Mutating a nanobody against a lipocalin-like protein

Target, a lipocalin-like domain-containing protein from Bacteroidota: MKRNALLGVMLVVVTSCTQTSKQNAQGDGQYETENNKNLLIGSWVEPNPINKNEVQGVTISNDGTAKSINMATLVYKKWWKEDGKLILVAESIGNGSSSLDTTKYEIIKLTDKELELKDRALTISYKKQ

Starting binder, a nanobody (VHH): QVQLVESGGGSVQPGESLRLSCQASGRPISYYDMAWYRQAPGKQRELVARITFRGGTNYGDSAWGRFTISRDNTRNTVYLQMTSLNVEDTAVYYCNGVYYALSASSTDGDYWGRGTQVTVSS

This is the structural model for those sequences.
Amino acid sequence: MKRNALLGVMLVVVTSCTQTSKQNAQGDGQYETENNKNLLIGSWVEPNPINKNEVQGVTISNDGTAKSINMATLVYKKWWKEDGKLILVAESIGNGSSSLDTTKYEIIKLTDKELELKDRALTISYKKQ
Amino acid sequence: QVQLVESGGGSVQPGESLRLSCQASGRPISYYDMAWYRQAPGKQRELVARITFRGGTNYGDSAWGRFTISRDNTRNTVYLQMTSLNVEDTAVYYCNGVYYALSASSTDGDYWGRGTQVTVSS
Repeated sequence: MKRNALLGVMLVVVTSCTQTSKQNAQGDGQYETENNKNLLIGSWVEPNPINKNEVQGVTISNDGTAKSINMATLVYKKWWKEDGKLILVAESIGNGSSSLDTTKYEIIKLTDKELELKDRALTISYKKQ
Repeated sequence: QVQLVESGGGSVQPGESLRLSCQASGRPISYYDMAWYRQAPGKQRELVARITFRGGTNYGDSAWGRFTISRDNTRNTVYLQMTSLNVEDTAVYYCNGVYYALSASSTDGDYWGRGTQVTVSS
């Protein structure tokens, strides 16, 4: 009779699938983060919003560096991901001064060919070169 | 092209406040670093305040702690809130705009307003 009560506990132990699900969820989260990082690597361009015959953009490198494409007064330095956002550090040069700005972009779209970023009201739509 | 028109200048007494406005037209200021400069009689034009297209700010030494630059992209307007004015703040104040990401080959220059007079006197 005491052994039959232990069989009821075995039904509760079957819920240990919850632990397996947590481990799988963590593993999936790690893969998704690294896969998103791999997709970010490359050169991303947009038409210049003031002169549509020119392109501008950013090269994102695996070593955590970023480099501006055809922009002399907004000079990218580095990037990383934080809480699902793309963090970009740039030097803004003008008016006899400069500042080092860190921007946290929401990633609205990321494919092997498209990157869409949002910072408040500003949306940037990149194509991969 | 961008046209910039300043307003809100006038005569005030020391210790008073003024708010300058710069209304832009032609293009959205969301693509521009904006600034206020001033020029007093017999002096060189000097930077008062700068606000980047992302909202980062820089202040000239004469403005530190007393003036605040801000922008409203939906109204296409930049502001300079001036407080604790003194006689040395008497100048013509100019709005300036520069595209935030000039290329090395760009010859596109700064955009300037015509200025608004601020006079601080007893």

The site spans target strands and adjoining loops. It includes a hairpin from Ser92 to Ser99 with Asn95 at its turn, loops at Asn48–Ile50 and Asn70–Thr73, hydrophobic Leu74 and Leu122, and charged Asp119 and Arg120. All structures and effects on binding described here come from computer prediction, not from experiment.

Numbering is sequential along each chain rather than by an antibody scheme. Mutations are always in the binder, and each design is built from and compared with the best so far, called the reference.

1. Arg27 in CDR1 packs against target Ile50. Does Arg27Gln weaken the interaction? Prediction: yes, it weakens it. Gln27 finds no lasting contact, perhaps because the shorter side chain reaches Ile50 less readily in this pose.

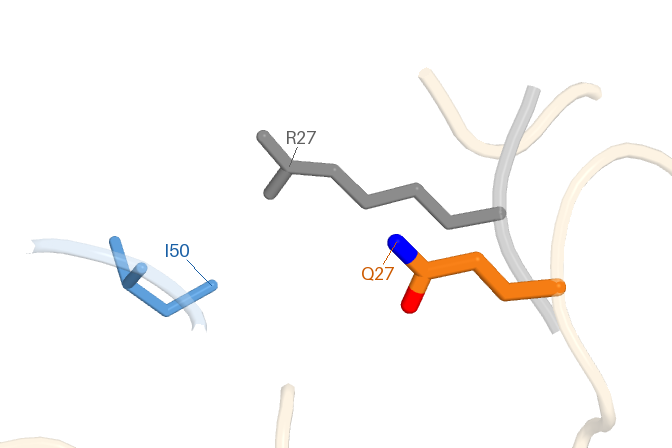
Arg27Gln beside target Ile50, with the old side chain gray, the new one orange and target residues blue, as in all close-ups. These views use one predicted model apiece and draw its polar contacts as dashes; the text counts only contacts that most of the models share.

2. Ala35, at the end of CDR1, grazes target Asn95. Does Ala35Thr reduce binding? Prediction: yes, it reduces it. Thr35 has no stable contact, and binder Arg50 loses its packing on target Gly94 and Asn95 and its hydrogen bond to Asn95. A branched side chain may crowd the space that receives the hairpin.

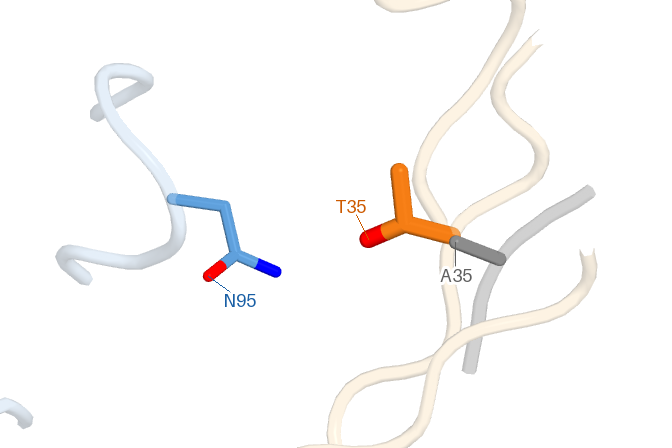
Ala35Thr beside target Asn95.

3. Ser30 in CDR1 and Val98 in CDR3 make no lasting contact, while CDR3's Leu102 hydrogen-bonds through its backbone to target Ala72 and Thr73. Following Ser30Leu + Val98Thr + Leu102Arg, how does the binder compare? Prediction: it binds better and becomes the reference. Leu30 packs against target Leu122, Thr98 brushes target Gly94 and Asn95, and Arg102 keeps the backbone bonds. The new hydrophobic contact is a plausible contributor, but the mutations' effects cannot be separated.

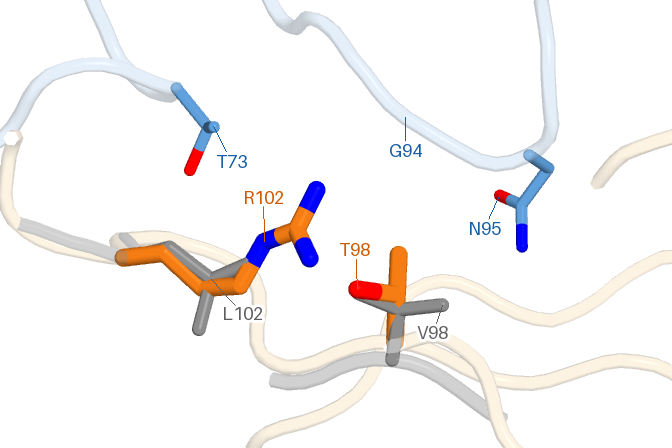
Leu102Arg and Val98Thr with target Thr73, Gly94 and Asn95.

4. Leu30 rests on target Leu122, and Thr98 grazes the hairpin. Arg50 in CDR2 hydrogen-bonds to target Ser92, Gly94 and Asn95. Suppose Leu30Met + Arg50Lys + Thr98Val were introduced: what would happen to binding? Prediction: it would probably weaken. Met30 and Val98 touch the target only lightly, Lys50 keeps just the Gly94 hydrogen bond and Asn95 packing, and binder Arg54 loses its salt bridge to target Asp119. Lysine may be unable to bridge the groups that arginine's broad guanidinium spans.

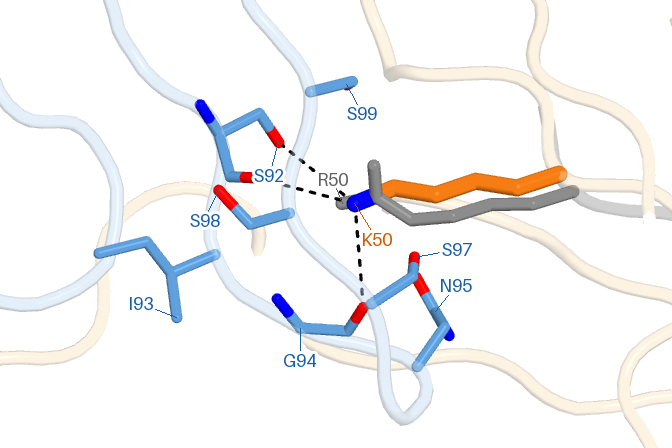
Arg50Lys against the target hairpin, Ser92 to Ser99.

5. Ala104 in CDR3 lightly touches target Ala72. What is the impact of Ala104Ile on binding strength? Prediction: it decreases. Ile104 packs on Ala72, but binder Arg102 loses its backbone-to-backbone bond with target Thr73, and binder Ser103 leaves target Asn70. In this setting, the added bulk seems to shift the loop.

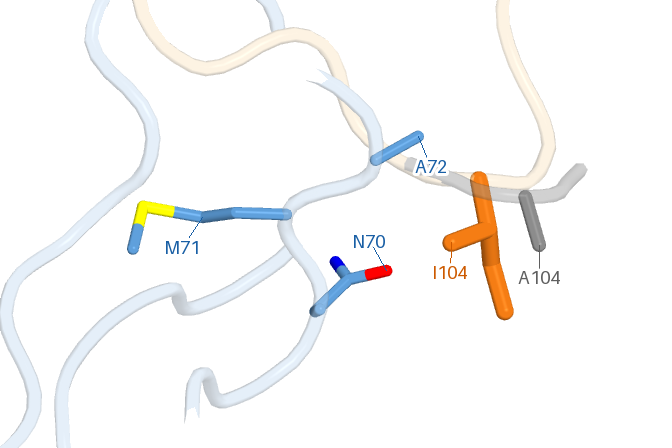
Ala104Ile with target Asn70, Met71 and Ala72.

6. Arg27 packs on target Ile50, and CDR3's Ser103 on target Asn70. Tyr99, also in CDR3, lies against target Asn48, Pro49 and Ile50 and hydrogen-bonds to Asn48 and Gln56. True or false: Arg27Asn + Tyr99Ser + Ser103Glu binds less tightly than the reference. Prediction: true, by a wide margin. No reliable complex emerges, so new contacts cannot be read. Changing both residues that rest on Ile50 may contribute.

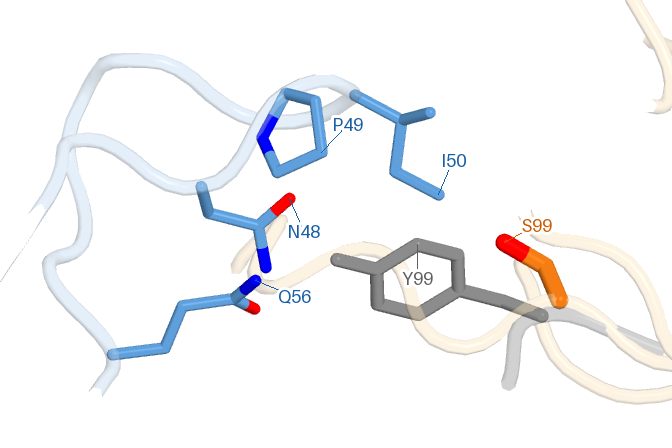
Tyr99Ser, overlaid on the reference pose, with target Asn48, Pro49, Ile50 and Gln56.

7. Tyr31 in CDR1 packs on target Pro49, Asn58 in CDR2 grazes target Ser97 and Ser99, and Ala104 grazes target Ala72. Does Tyr31Val + Asn58Arg + Ala104Leu weaken the interaction? Prediction: yes, greatly. Arg58 bonds to the backbone of target Ser98 and Leu104 packs on Ala72, but Val31 leaves Pro49. CDR3 also loses contacts with target Asn48, Asn70 and Thr73. The additions apparently cannot offset these losses.

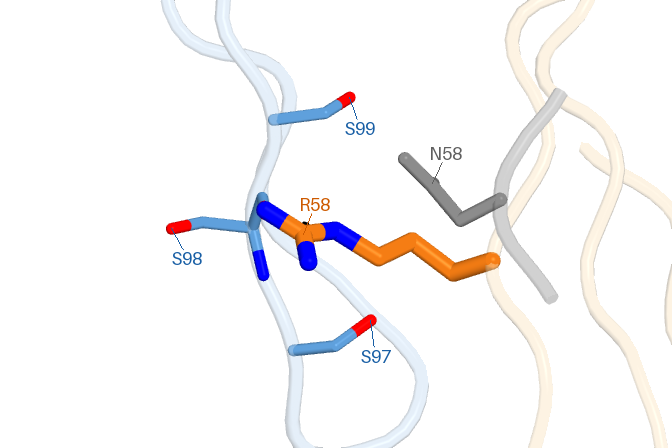
Asn58Arg with target Ser97, Ser98 and Ser99.

8. Arg54 in CDR2 packs on target Thr103, forms a salt bridge with Asp119 and bonds through its backbone to Arg120, whose like charge lies close. Does Arg54Trp reduce binding? Prediction: yes, it reduces it. Trp54 packs instead on target Leu74, Ala90 and Asp101, and binder Arg50 loses its bond to target Gly94. The charge pairing seems worth more than the ring's packing, despite the nearby positive charge.

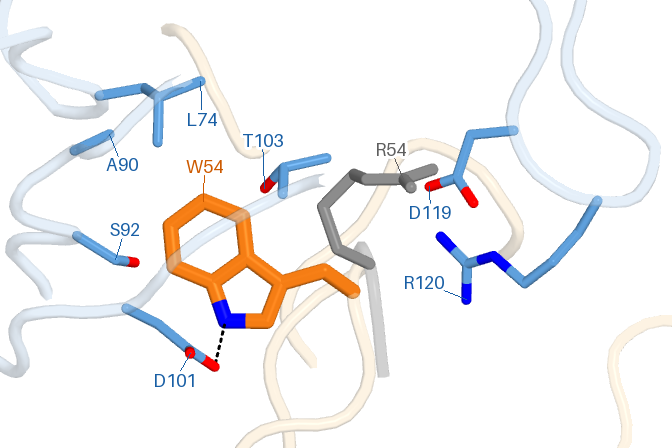
Arg54Trp with target Leu74, Ala90, Asp101, Thr103, Asp119 and Arg120.

9. Tyr99 lies along the target's Asn48–Ile50 loop and hydrogen-bonds to Asn48 and Gln56. Following Tyr99Met, how does the binder compare? Prediction: it binds far worse, with no dependable pose. Methionine has neither the ring nor the hydroxyl, and in this version of CDR3 nothing appears to compensate.

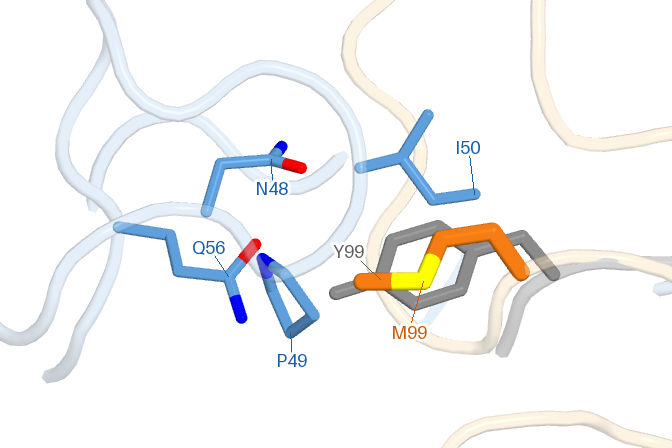
Tyr99Met with target Asn48, Pro49, Ile50 and Gln56.

10. Asp33 in CDR1 hydrogen-bonds to target Ser92 and, through its backbone, to Asn95. Suppose Asp33Ser were introduced: what would happen to binding? Prediction: it would likely improve, so this design becomes the reference. Ser33 keeps the Asn95 bond and gives up Ser92, while binder Arg50 gains a bond to the Ser92 backbone. Removing a neighbouring negative charge may free Arg50 to engage the hairpin more fully.

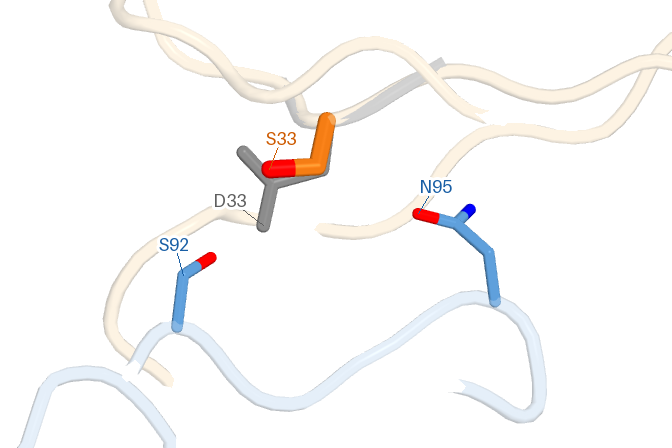
Asp33Ser with target Ser92 and Asn95.

11. Tyr99 contacts the target's Asn48–Ile50 loop and Gln56, Ala104 grazes target Ala72, and CDR3's Thr107 has no lasting contact. What is the impact of Tyr99Ser + Ala104Ile + Thr107Ser? Prediction: binding strength is about the same, and the reference stays. Ser99 bonds through its backbone to target Thr73, Ile104 packs along target Asn70–Ala72, and binder Ala101 takes up target Asn48 and Pro49. Ser107 stays free. CDR3 appears to settle differently, with gains balancing losses such as Leu30's contact with target Leu122.

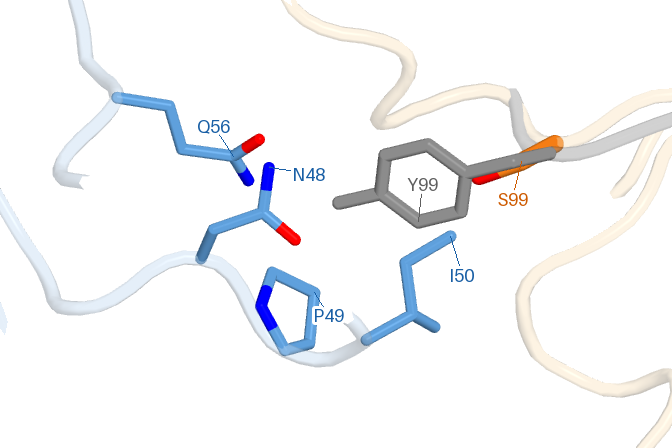
Tyr99Ser with target Asn48, Pro49, Ile50 and Gln56.

12. Arg27 packs on target Ile50, Ala104 grazes target Ala72, and Tyr111 in CDR3 has no lasting contact. True or false: Arg27Gln + Ala104Ile + Tyr111Asn binds less tightly. Prediction: false; binding is roughly equal, and the reference stays. This time Gln27 reaches Ile50. Ile104 engages target Asn70 and, though Asn111 stays free, binder Ser103 and Asp110 bond to target Glu54 and Asn95 respectively. These gains may offset Arg102's lost backbone pairing with target Thr73.

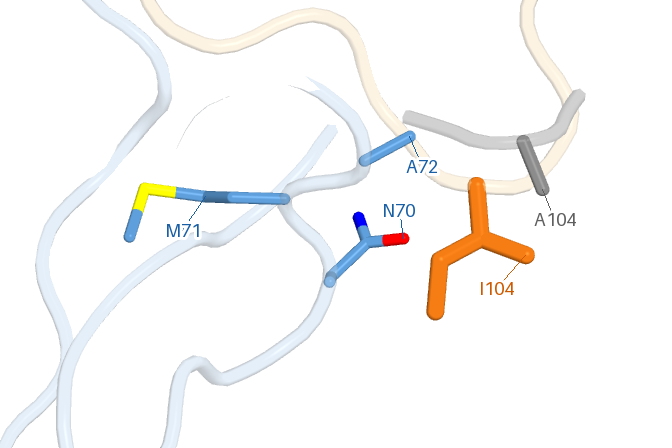
Ala104Ile with target Asn70, Met71 and Ala72.

13. Arg27 packs on target Ile50 and Leu30 on target Leu122, while Arg50 hydrogen-bonds to target Ser92, Gly94, Asn95 and Ser99. Does Arg27Ile + Leu30Phe + Arg50Gln weaken the interaction? Prediction: yes, severely. Phe30 packs on target Ala121 and Leu122, but Ile27 loses contact and binder Tyr31 leaves target Pro49. Gln50 bonds to target Gly94, Asn95 and Ser97 but misses Ser92 and Ser99. Its shorter reach is one possible cause.

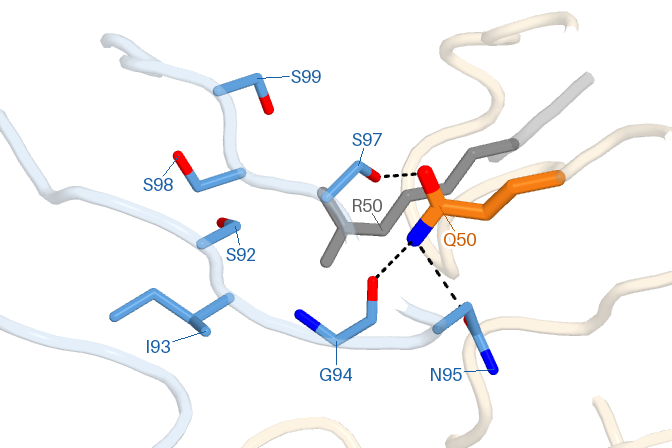
Arg50Gln against the target hairpin, Ser92 to Ser99.

14. Leu30 packs on target Leu122, and Arg54 pairs with target Asp119. Tyr100 in CDR3 packs on target Leu74 and bonds to Gln56 and Thr73. Does Leu30Ser + Arg54Asn + Tyr100Arg reduce binding? Prediction: yes, sharply. Ser30 only skims Leu122, Asn54 loses the salt bridge, and Arg100 gives up Leu74 and Gln56 for a salt bridge to target Glu46. That new charge pair seems a poor exchange for the combined losses.

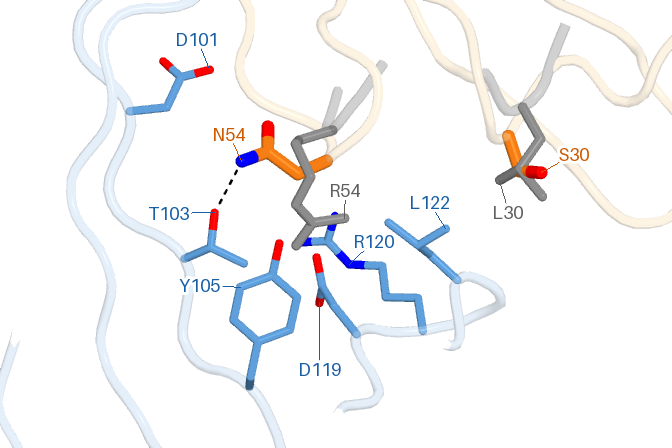
Arg54Asn and Leu30Ser with target Thr103, Asp119, Arg120 and Leu122.

15. Tyr31 packs on target Pro49, Tyr100 contacts target Gln56, Thr73 and Leu74, and Arg102 pairs with the backbone of target Ala72 and Thr73. Following Tyr31His + Tyr100Phe + Arg102Tyr, how does the binder compare? Prediction: it binds much worse, and no trustworthy pose is found. Phenylalanine lacks the hydroxyl that can bond to Gln56, but no single mutation can be blamed.

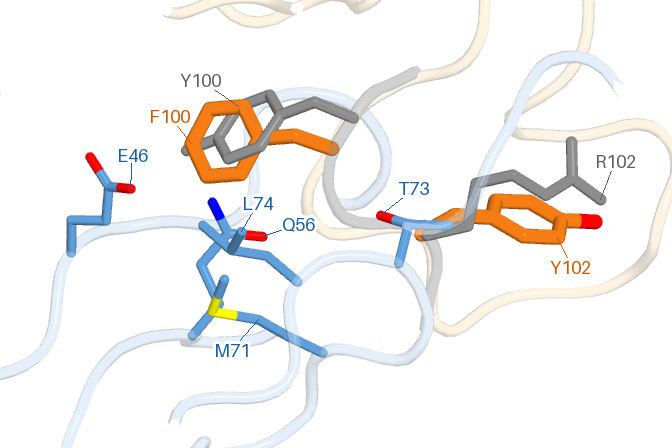
Tyr100Phe and Arg102Tyr with target Glu46, Gln56, Met71, Thr73 and Leu74.

16. Tyr99 contacts the target's Asn48–Ile50 loop and Gln56, Ala104 grazes target Ala72, and Tyr111 has no lasting contact. Suppose Tyr99Ser + Ala104Ile + Tyr111Asn were introduced: what would happen to binding? Prediction: it would likely improve, making this the reference. As in design 11, Ser99's backbone bonds to target Thr73 and Ile104 lines target Asn70–Ala72. Binder Thr98 now also packs on Thr73 and hydrogen-bonds to target Asn95. Asn111 still makes no lasting contact, so any benefit from it is presumably indirect, perhaps through the shape of CDR3.

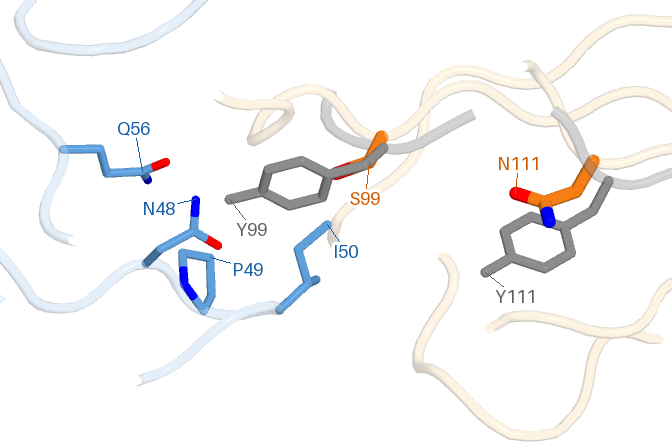
Tyr99Ser and Tyr111Asn with target Asn48, Pro49, Ile50 and Gln56.

17. Arg50 bonds across the target hairpin, Asn58 grazes target Ser99, and Ser103 now hydrogen-bonds to target Glu54. What is the impact of Arg50Gln + Asn58Lys + Ser103Gly? Prediction: binding strength falls steeply, with no credible pose. Glutamine may again span the hairpin poorly, while glycine removes a hydroxyl and could loosen CDR3.

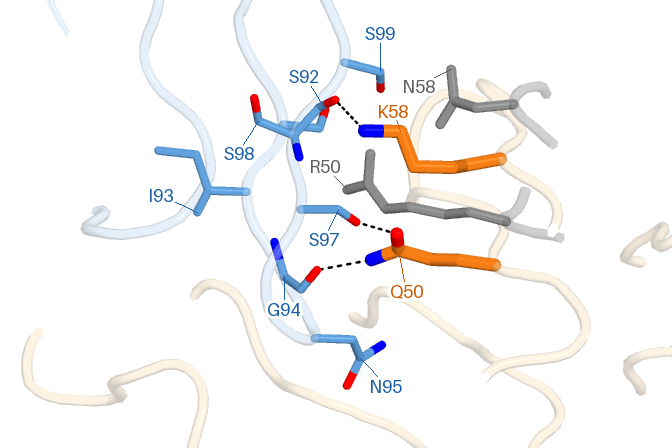
Arg50Gln and Asn58Lys against the target hairpin, Ser92 to Ser99.

18. Leu30 packs on target Ala121 and Leu122, Arg50 holds the hairpin, and Arg102 lies along target Ala72 and Thr73. True or false: Leu30Ile + Arg50Thr + Arg102Asn binds less tightly. Prediction: true, far less tightly. The binder cannot be placed with confidence. Threonine is probably too short to reproduce Arg50's bonds, though the other mutations may also matter.

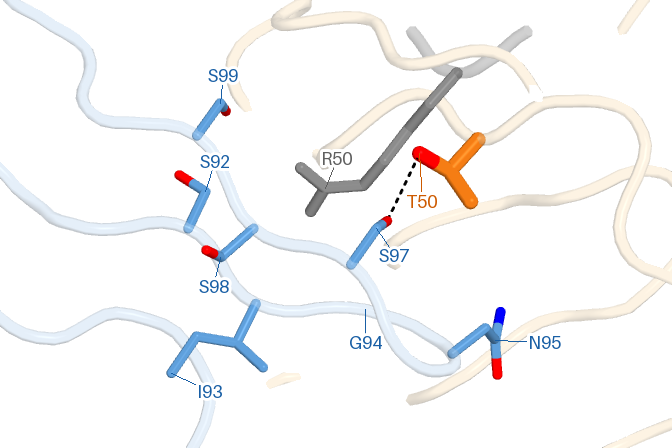
Arg50Thr against the target hairpin, Ser92 to Ser99.

The best overall is design 16, which carries Ser30Leu + Asp33Ser + Val98Thr + Tyr99Ser + Leu102Arg + Ala104Ile + Tyr111Asn. It has a confidently modelled interface and is predicted to bind far better than the starting nanobody.

Final binder: QVQLVESGGGSVQPGESLRLSCQASGRPILYYSMAWYRQAPGKQRELVARITFRGGTNYGDSAWGRFTISRDNTRNTVYLQMTSLNVEDTAVYYCNGTSYARSISSTDGDNWGRGTQVTVSS

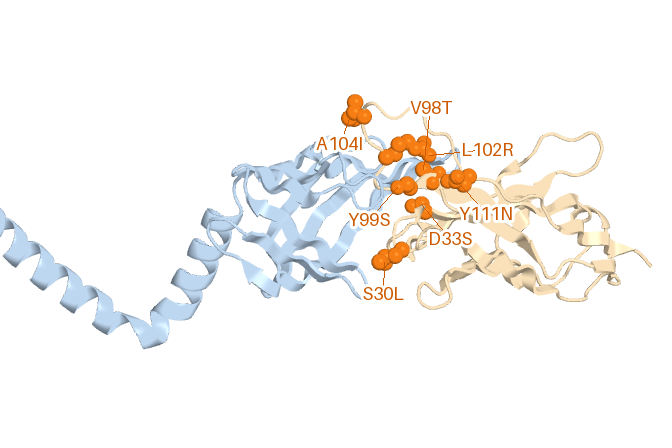
The final complex, with the target pale blue, the binder pale orange and side chains that differ from the start as orange spheres.

What does this target want from a binder? The predictions favor a close, hydrogen-bonding pocket around target Asn95, formed by small Ser33 and Ala35, framework Tyr37, and polar Asn96, Thr98 and Asp110. They also favor arginine at binder position 50 to span the hairpin. Every design replacing it fares worse, although each carries other mutations too.

On one flank, the favored arrangement puts hydrophobic Leu30 and Phe53 against target Leu122, with positive Arg54 paired to target Asp119. On the other, long Arg27 and aromatic Tyr31 cover target Pro49 and Ile50. CDR3 runs its backbone along target Asn70–Thr73, with Tyr100 packing on target Met71 and Leu74 and the Ser103 hydroxyl meeting target Glu54.

The predictions argue against a branched residue such as threonine at 35, aspartate at 33, tryptophan at 54 and a lone swap to methionine at 99. They also favor treating CDR3 as a unit: Ile104 alone lowers predicted binding in an earlier design, yet it belongs to the best one alongside Ser99 and Asn111.